# Shaping a nanobody against a bacterial rhodanese domain-containing protein

A tryptophan on a helix marks this site on the target, a bacterial rhodanese domain-containing protein. The site also takes in a strand bearing a phenylalanine, several glutamates and neighbouring loops. Structures and binding effects alike come from computed models of the complex, not from measurements.

Target sequence: MEFNYAGDLSPQNTWDEVKNDDNCFLVDCRSSAEWSLTGVPNLDSIGKKVVFVEWQIYPTMEKNSKFLQEISESGINKDSKIIFLCRSGARSRSAAEFLTSHGYKECYNCMEGFEGSHNEFGQRGKQNGWKFADLPWNQG

Starting nanobody: QVQLVESGGGLVQAGGSLRLSCAASGSLSNVKLAGWYRQAPGKQRELVAAIVSDGLILYADSVKGRFTLSRDNAKNTVYLQMNSLKPEDTAVYYCNVIIGTEYWGQGTQVTVSS

The predicted pose of the binder on its target:
Amino acid sequence: MEFNYAGDLSPQNTWDEVKNDDNCFLVDCRSSAEWSLTGVPNLDSIGKKVVFVEWQIYPTMEKNSKFLQEISESGINKDSKIIFLCRSGARSRSAAEFLTSHGYKECYNCMEGFEGSHNEFGQRGKQNGWKFADLPWNQG
Amino acid sequence: QVQLVESGGGLVQAGGSLRLSCAASGSLSNVKLAGWYRQAPGKQRELVAAIVSDGLILYADSVKGRFTLSRDNAKNTVYLQMNSLKPEDTAVYYCNVIIGTEYWGQGTQVTVSS
Repeated sequence: MEFNYAGDLSPQNTWDEVKNDDNCFLVDCRSSAEWSLTGVPNLDSIGKKVVFVEWQIYPTMEKNSKFLQEISESGINKDSKIIFLCRSGARSRSAAEFLTSHGYKECYNCMEGFEGSHNEFGQRGKQNGWKFADLPWNQG
Repeated sequence: QVQLVESGGGLVQAGGSLRLSCAASGSLSNVKLAGWYRQAPGKQRELVAAIVSDGLILYADSVKGRFTLSRDNAKNTVYLQMNSLKPEDTAVYYCNVIIGTEYWGQGTQVTVSS
């Protein structure tokens, strides 16, 4: 049985894939408000750039009707390995499924996302996610 | 590639005003985020003000009513008008733009003396 997308990757595996493959792209598909308020991943130390394309548009959170167009305009092609990242994994899975249905063959979800799940005290970033994995990011 | 050049920082007395400018080397018409962040010594960088999706402007609570963010698309420039400045506004101010990828300026120092 085939998956609706290529699979899930941890934040650390995501880092390794982006570092080691020049045709691998990390796409931050959170809203622009989230980029400004909670920060973004930083790939500068490995000479790469994060691609920013919202899955849903703040403040209405309607789906981005230009999502596919904006991905194709970013230098990403259907043979590229694409790893989607959102806050905790849900929107990025939807994005991976969407591109897969449009002929992109290697779409992955960065499971756990940027901020991860809540711990027992209701706090994110304290048990999983990009920030918890001590991967580089900018407070922005 | 987009380059960002900040200007307008400096030393000012409390209660004074400064206007920061961030000139981009390319068009900002399709920008997803454009704004200003600041970092005081020993503190994390924080949002000051940003234009986000649909032209909505987000302000940090500490600057609402005193700072005004605007842009001039014809000049590819983002402005931050800072009024009623306080010593706690002292920081390096960074211009940040997201259009496809993220770009940062080198920063401009703002120092507010009491």

Residues are numbered sequentially along each chain, not by an antibody scheme. At the start, the binder's Lys32, Leu33 and Ile98 all rest against target Trp35, and Lys32 forms salt bridges with target Glu54 and Glu70. Each mutant is made from, and compared with, the parent sequence, meaning the best design so far.

## 1. What does Ser53Leu do in CDR2?

Ser53Leu is predicted to bind more weakly. Serine hydrogen-bonds to target Ser32 through both backbone and side chain, whereas leucine makes neither bond and only grazes target Tyr58 and Pro59. Losing this polar attachment probably explains the drop, and serine stays.

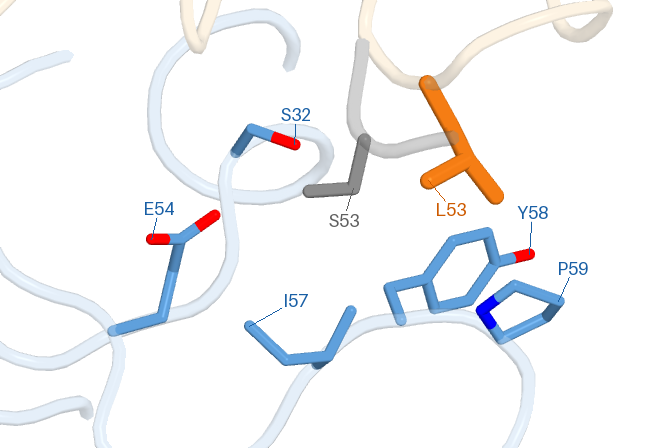
Ser53Leu, with the old side chain gray, the new one orange, and target Ser32, Tyr58 and Pro59 among the residues in blue. Each close-up shows one of several predicted models, with close polar atoms joined by dashes; the text goes by what most predictions agree on, which may be fewer bonds.

## 2. How does Leu58Gly fare in CDR2?

The Leu58Gly mutant is predicted to bind worse and is set aside. Leucine lies against Ala33 and Leu37 on the target helix, while glycine keeps no lasting contact. This small hydrophobic patch appears to need a side chain covering it.

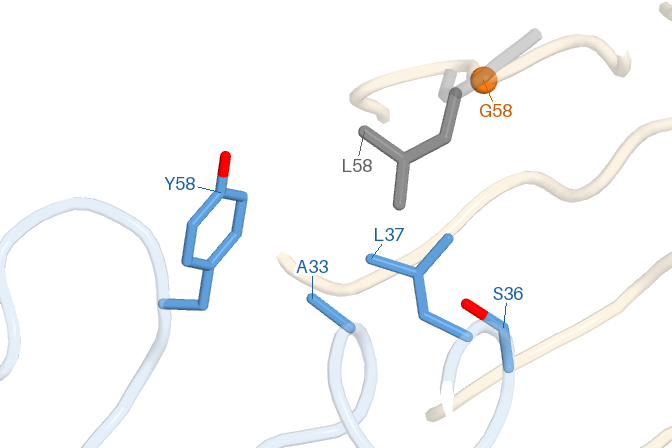
Leu58Gly beside target Ala33, Ser36, Leu37 and Tyr58.

## 3. What follows from Ile98Leu in CDR3?

With Ile98Leu, the nanobody is predicted to bind far more weakly, so isoleucine remains. Both isomers touch target Trp35 and Phe52. Nearby, binder Thr101 trades its contact with target Lys49 for a hydrogen bond to the backbone of target Val50. The loop may settle differently, but these contacts do not explain so large a loss.

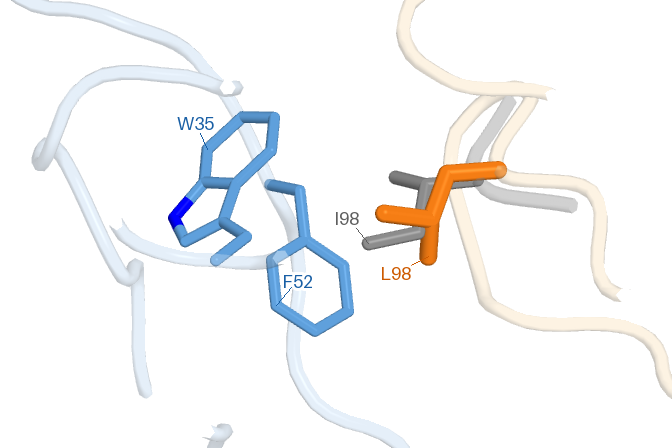
Ile98Leu with target Trp35 and Phe52.

## 4. What happens with Leu33Phe/Ile98Ala/Gly100Glu?

This combination of CDR1 and CDR3 mutations is predicted to bind far worse and is discarded. In the parent sequence, Leu33 contacts target Trp35 and Ser36, Ile98 contacts target Trp35 and Phe52, and Gly100 pairs its backbone with that of target Phe52. The mutant cannot be placed reliably on the target, so its contacts are unknown and no single mutation can be blamed.

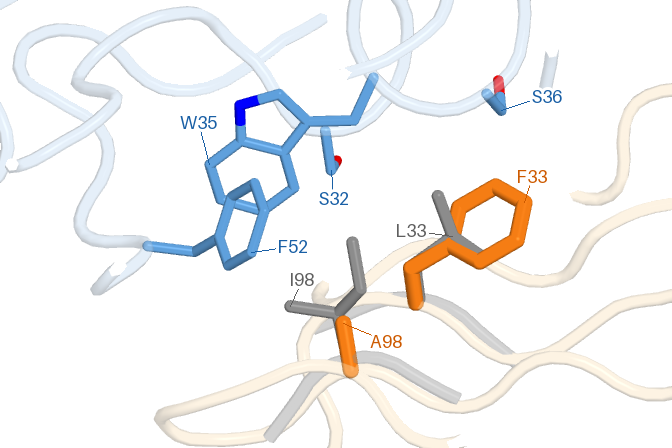
Leu33Phe and Ile98Ala laid onto the parent's pose, near target Trp35, Ser36 and Phe52.

## 5. How does CDR2 respond to Val52Leu/Ser53Asn/Asp54Phe?

The triple mutant is predicted to bind about as well as the parent sequence, which stays. Leu52 keeps valine's contacts with target Ser32 and Ala33 and adds Tyr58. Asn53 loses serine's backbone bond, but hydrogen-bonds to target Ser32 and Glu54 and touches Ile57. Phe54 reaches target Ile57 and Pro59, where aspartate had no stable contact, and binder Tyr37 gains a bond to the backbone of target Gly140. More contacts need not mean a better interface.

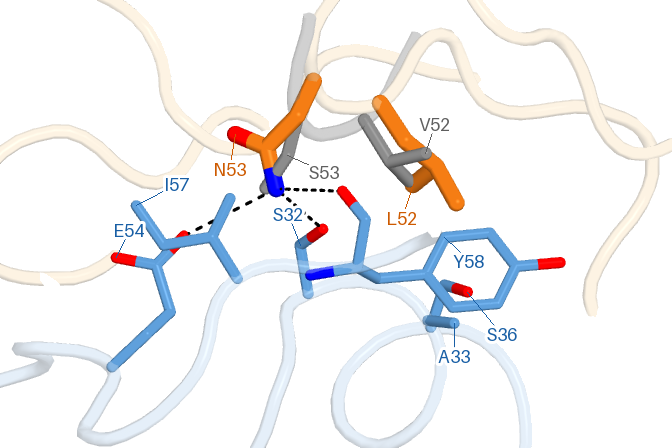
Val52Leu and Ser53Asn among target Ser32, Ala33, Glu54, Ile57 and Tyr58.

## 6. What is the effect of Val52Thr?

Val52Thr leaves predicted binding essentially unchanged and is not kept. Threonine, similar in shape but more polar, retains the contact with target Ala33 and loses Ser32. Elsewhere, the backbone of binder Lys32 bonds to target Ser32 and binder Asp54 meets target Ile57, while binder Leu33 leaves target Trp35. These shifts may cancel out.

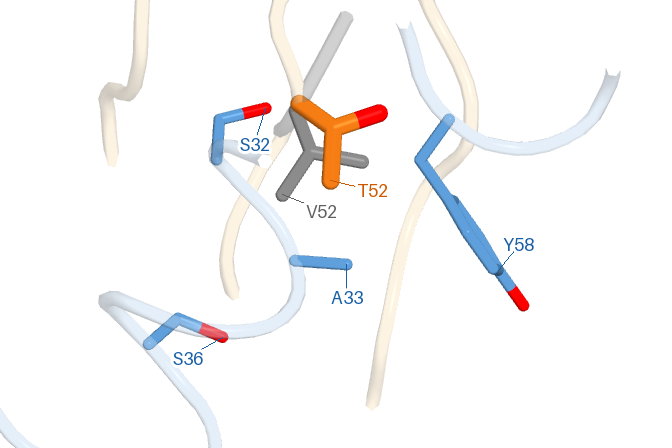
Val52Thr near target Ser32, Ala33, Ser36 and Tyr58.

## 7. How does Leu33Tyr fare in CDR1?

Leu33Tyr is predicted to bind much more weakly, and leucine stays. Tyrosine still touches target Ser36 but loses Trp35. Binder Lys32 also stops packing against target Glu54, as does binder Leu58 against target Leu37. The ring may be too bulky to sit beside the helix without displacing its neighbours.

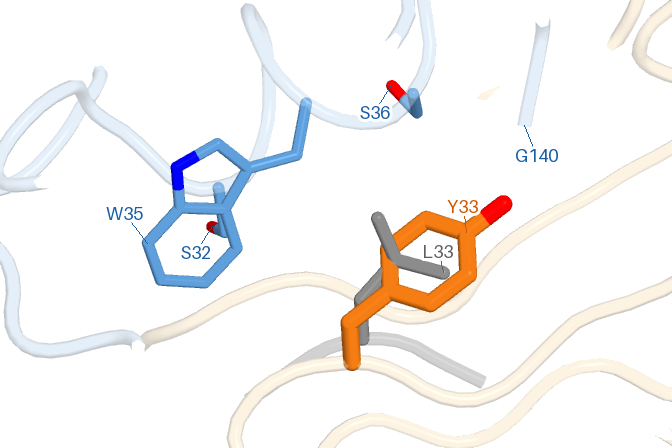
Leu33Tyr with target Ser32, Trp35, Ser36 and Gly140.

## 8. What does Leu58Phe do?

The Leu58Phe mutant is predicted to bind about as tightly as the parent sequence, so leucine is retained. Phenylalanine covers target Ala33 and Leu37, as leucine does, and adds Tyr58. Taken with the glycine result, this suggests that the patch needs hydrophobic cover and that leucine supplies enough.

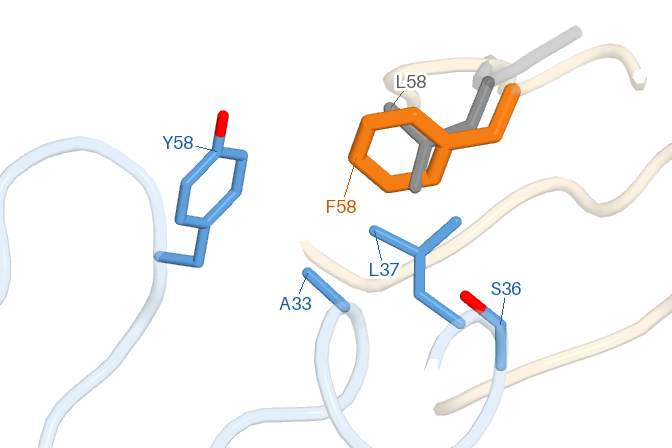
Leu58Phe alongside target Ala33, Leu37 and Tyr58.

## 9. What comes of Ile98Lys?

Ile98Lys is predicted to bind neither better nor worse and is not carried forward. Lysine preserves the contacts with target Trp35 and Phe52, presumably through its hydrocarbon stem, and hydrogen-bonds to the backbone of target Gly140. Binder Tyr37 and Arg45 now engage target Gln139, and binder Lys32 bonds to target Ser32, although binder Thr101 leaves target Lys49. The added contacts may be why lysine is tolerated where leucine is not.

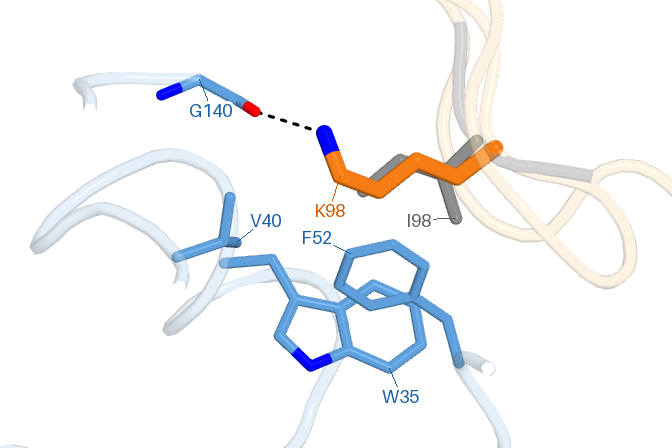
Ile98Lys among target Trp35, Val40, Phe52 and Gly140.

## 10. How does CDR3 respond to Thr101Pro?

With Thr101Pro, the nanobody is predicted to bind worse, so threonine stays. Threonine rests on target Lys49, whereas proline merely brushes target Val50. Proline also restricts the backbone and lacks an amide hydrogen, which may not suit a loop running beside the target's strand.

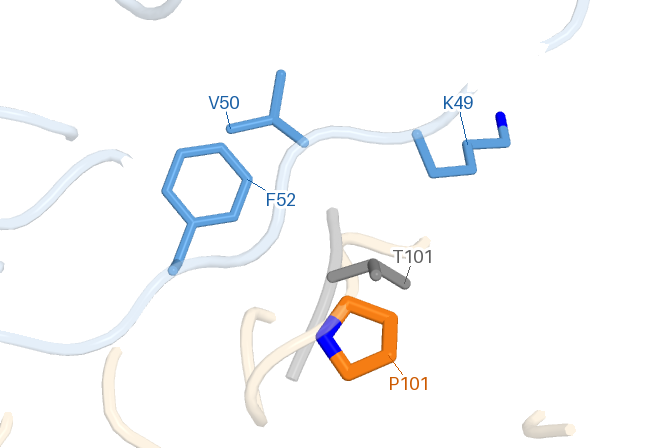
Thr101Pro near target Lys49, Val50 and Phe52.

## 11. What does Leu33Phe do by itself?

Leu33Phe alone is predicted to bind far more weakly and is dropped. Like tyrosine, phenylalanine keeps target Ser36 and loses Trp35, and a new contact between binder Leu47 and target Ser36 does not compensate. Since both rings fare badly, their bulk or shape is a likelier cause than tyrosine's hydroxyl.

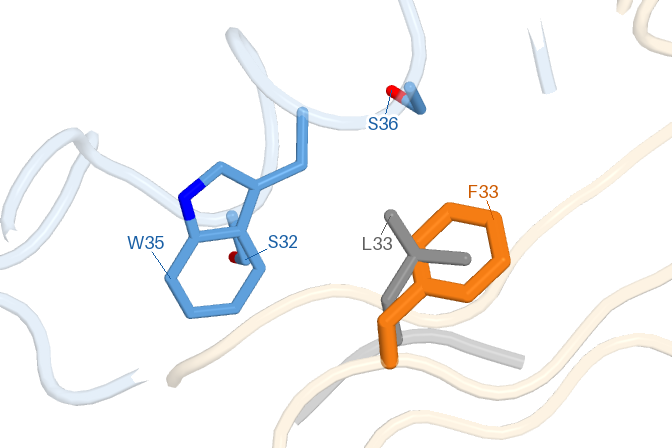
Leu33Phe beside target Ser32, Trp35 and Ser36.

## 12. What is the effect of Gly100Leu in CDR3?

Gly100Leu is predicted to bind more tightly, and this mutant becomes the parent sequence. The backbone hydrogen bond with target Phe52 survives, and the new side chain lies against Glu70 and Glu73 on a target helix. Glutamates have nonpolar stems below their charged tips, so leucine probably covers surface that glycine leaves open.

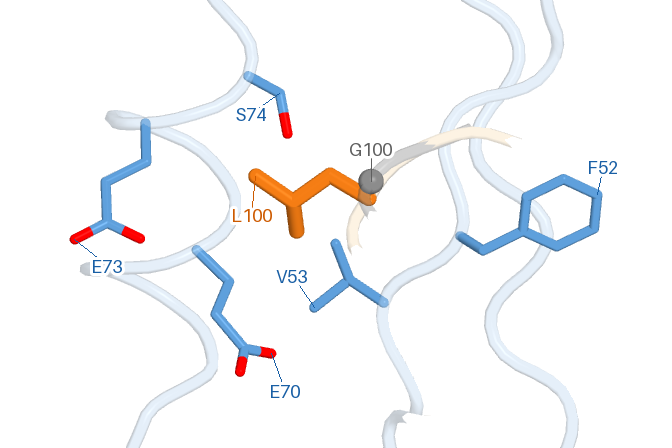
Gly100Leu with target Phe52, Glu70 and Glu73.

## 13. What follows from Glu102Gln in CDR3?

The Glu102Gln mutant is predicted to bind better, so glutamine joins Leu100 in the parent sequence. Before the mutation, Glu102 only skims target Val40, Lys49, Phe52 and Asn138. Gln102 hydrogen-bonds through its backbone to target Lys49 and through its side chain to the backbone of target Gly140, while binder Leu47 gains contact with target Ser36. An amide can donate a hydrogen bond where a carboxylate cannot, which plausibly explains the gain.

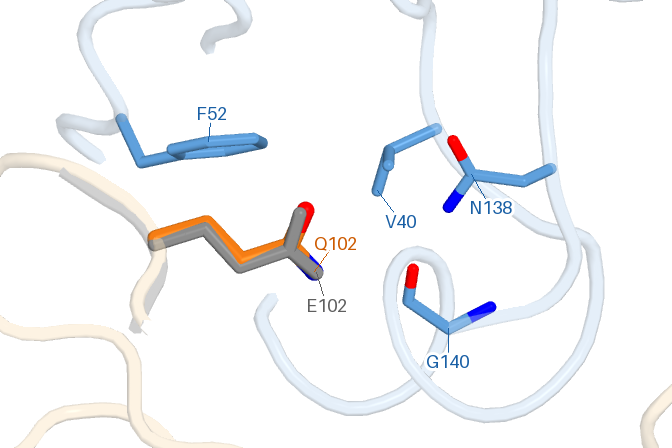
Glu102Gln among target Val40, Phe52, Asn138 and Gly140.

## 14. How does Tyr103Phe fare at the end of CDR3?

Predicted binding holds steady with Tyr103Phe, and tyrosine is kept. Tyrosine makes only glancing contact with target Lys49, and phenylalanine has no consistent partner. The hydroxyl seems to matter little at this edge of the interface.

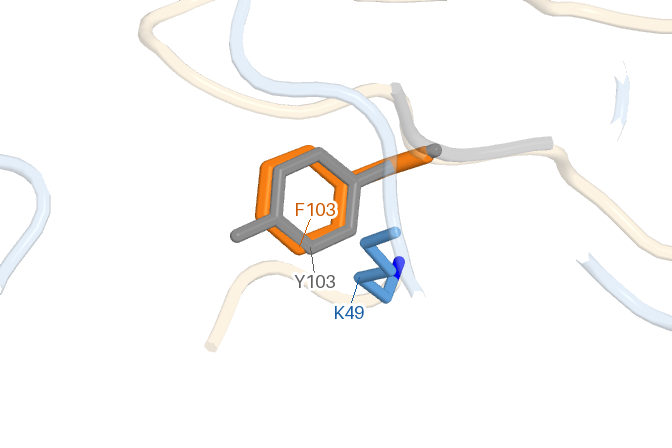
Tyr103Phe with target Lys49.

## 15. What happens with Ser53Asp?

Ser53Asp is predicted to bind about equally well, so serine remains. In the current parent sequence, serine hydrogen-bonds to target Glu54 as well as Ser32. Aspartate keeps both bonds to target Ser32 and touches Ile57, but puts a negative charge near target Glu54. Repulsion may offset the added packing.

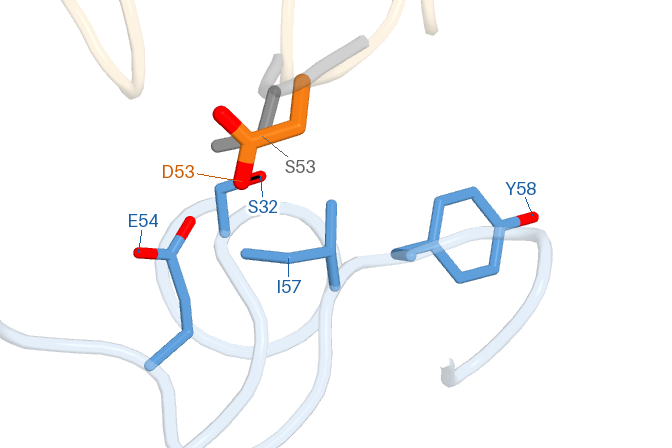
Ser53Asp near target Ser32, Glu54, Ile57 and Tyr58.

## 16. What comes of Asp54Leu/Leu56Ile/Thr101Val?

This mutant, altered in CDR2 and CDR3, is predicted to bind more tightly, and all three mutations are kept. Leu54 settles against target Ile57 and Pro59, which aspartate hardly reaches. Ile56 holds leucine's contact with target Tyr58 and adds Pro59, and binder Val52 now meets target Tyr58 too. Val101 rests on target Lys49 as threonine does. Fuller hydrophobic cover of the target loop is a reasonable explanation, but no mutation is tested alone.

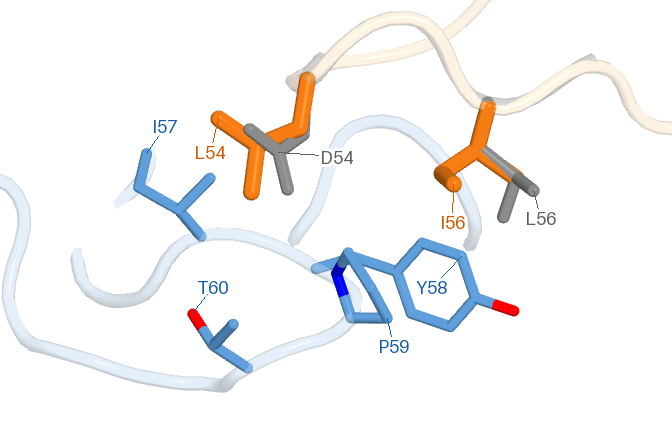
Asp54Leu and Leu56Ile beside target Ile57, Tyr58, Pro59 and Thr60.

## The resulting design

The best design carries Asp54Leu/Leu56Ile/Gly100Leu/Thr101Val/Glu102Gln. It is predicted to bind far better than the starting nanobody, and its interface is modelled with confidence.

Final sequence: QVQLVESGGGLVQAGGSLRLSCAASGSLSNVKLAGWYRQAPGKQRELVAAIVSLGIILYADSVKGRFTLSRDNAKNTVYLQMNSLKPEDTAVYYCNVIILVQYWGQGTQVTVSS

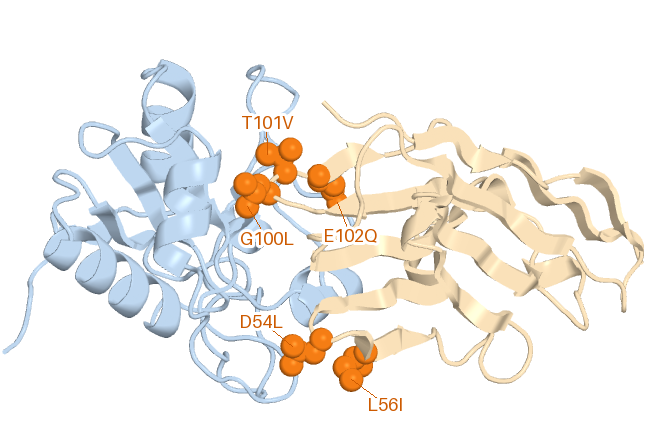
The final complex, with the target pale blue, the binder pale orange and the side chains that differ from the start as orange spheres.

## What this target wants from a binder

Around target Trp35, the predictions favor closely fitting aliphatic side chains: leucine at binder position 33 and isoleucine at 98, where lysine is also tolerated. Binder Lys32 supplies salt bridges, and the framework's Tyr37 and Trp104 meet the end of the target chain, although none of these three is varied.

In CDR2, they favor a small hydrogen-bonding residue at 53 facing target Ser32, and leucine or phenylalanine at 58. Hydrophobic residues at 54 and 56 appear to suit the target's Ile57–Pro59 loop, though the evidence comes only from combined mutations. In CDR3, they favor leucine at 100, with its backbone paired to target Phe52, and glutamine at 102.

The modelled results argue against aromatic rings at binder position 33, leucine at 53 or 98, glycine at 58 and proline at 101.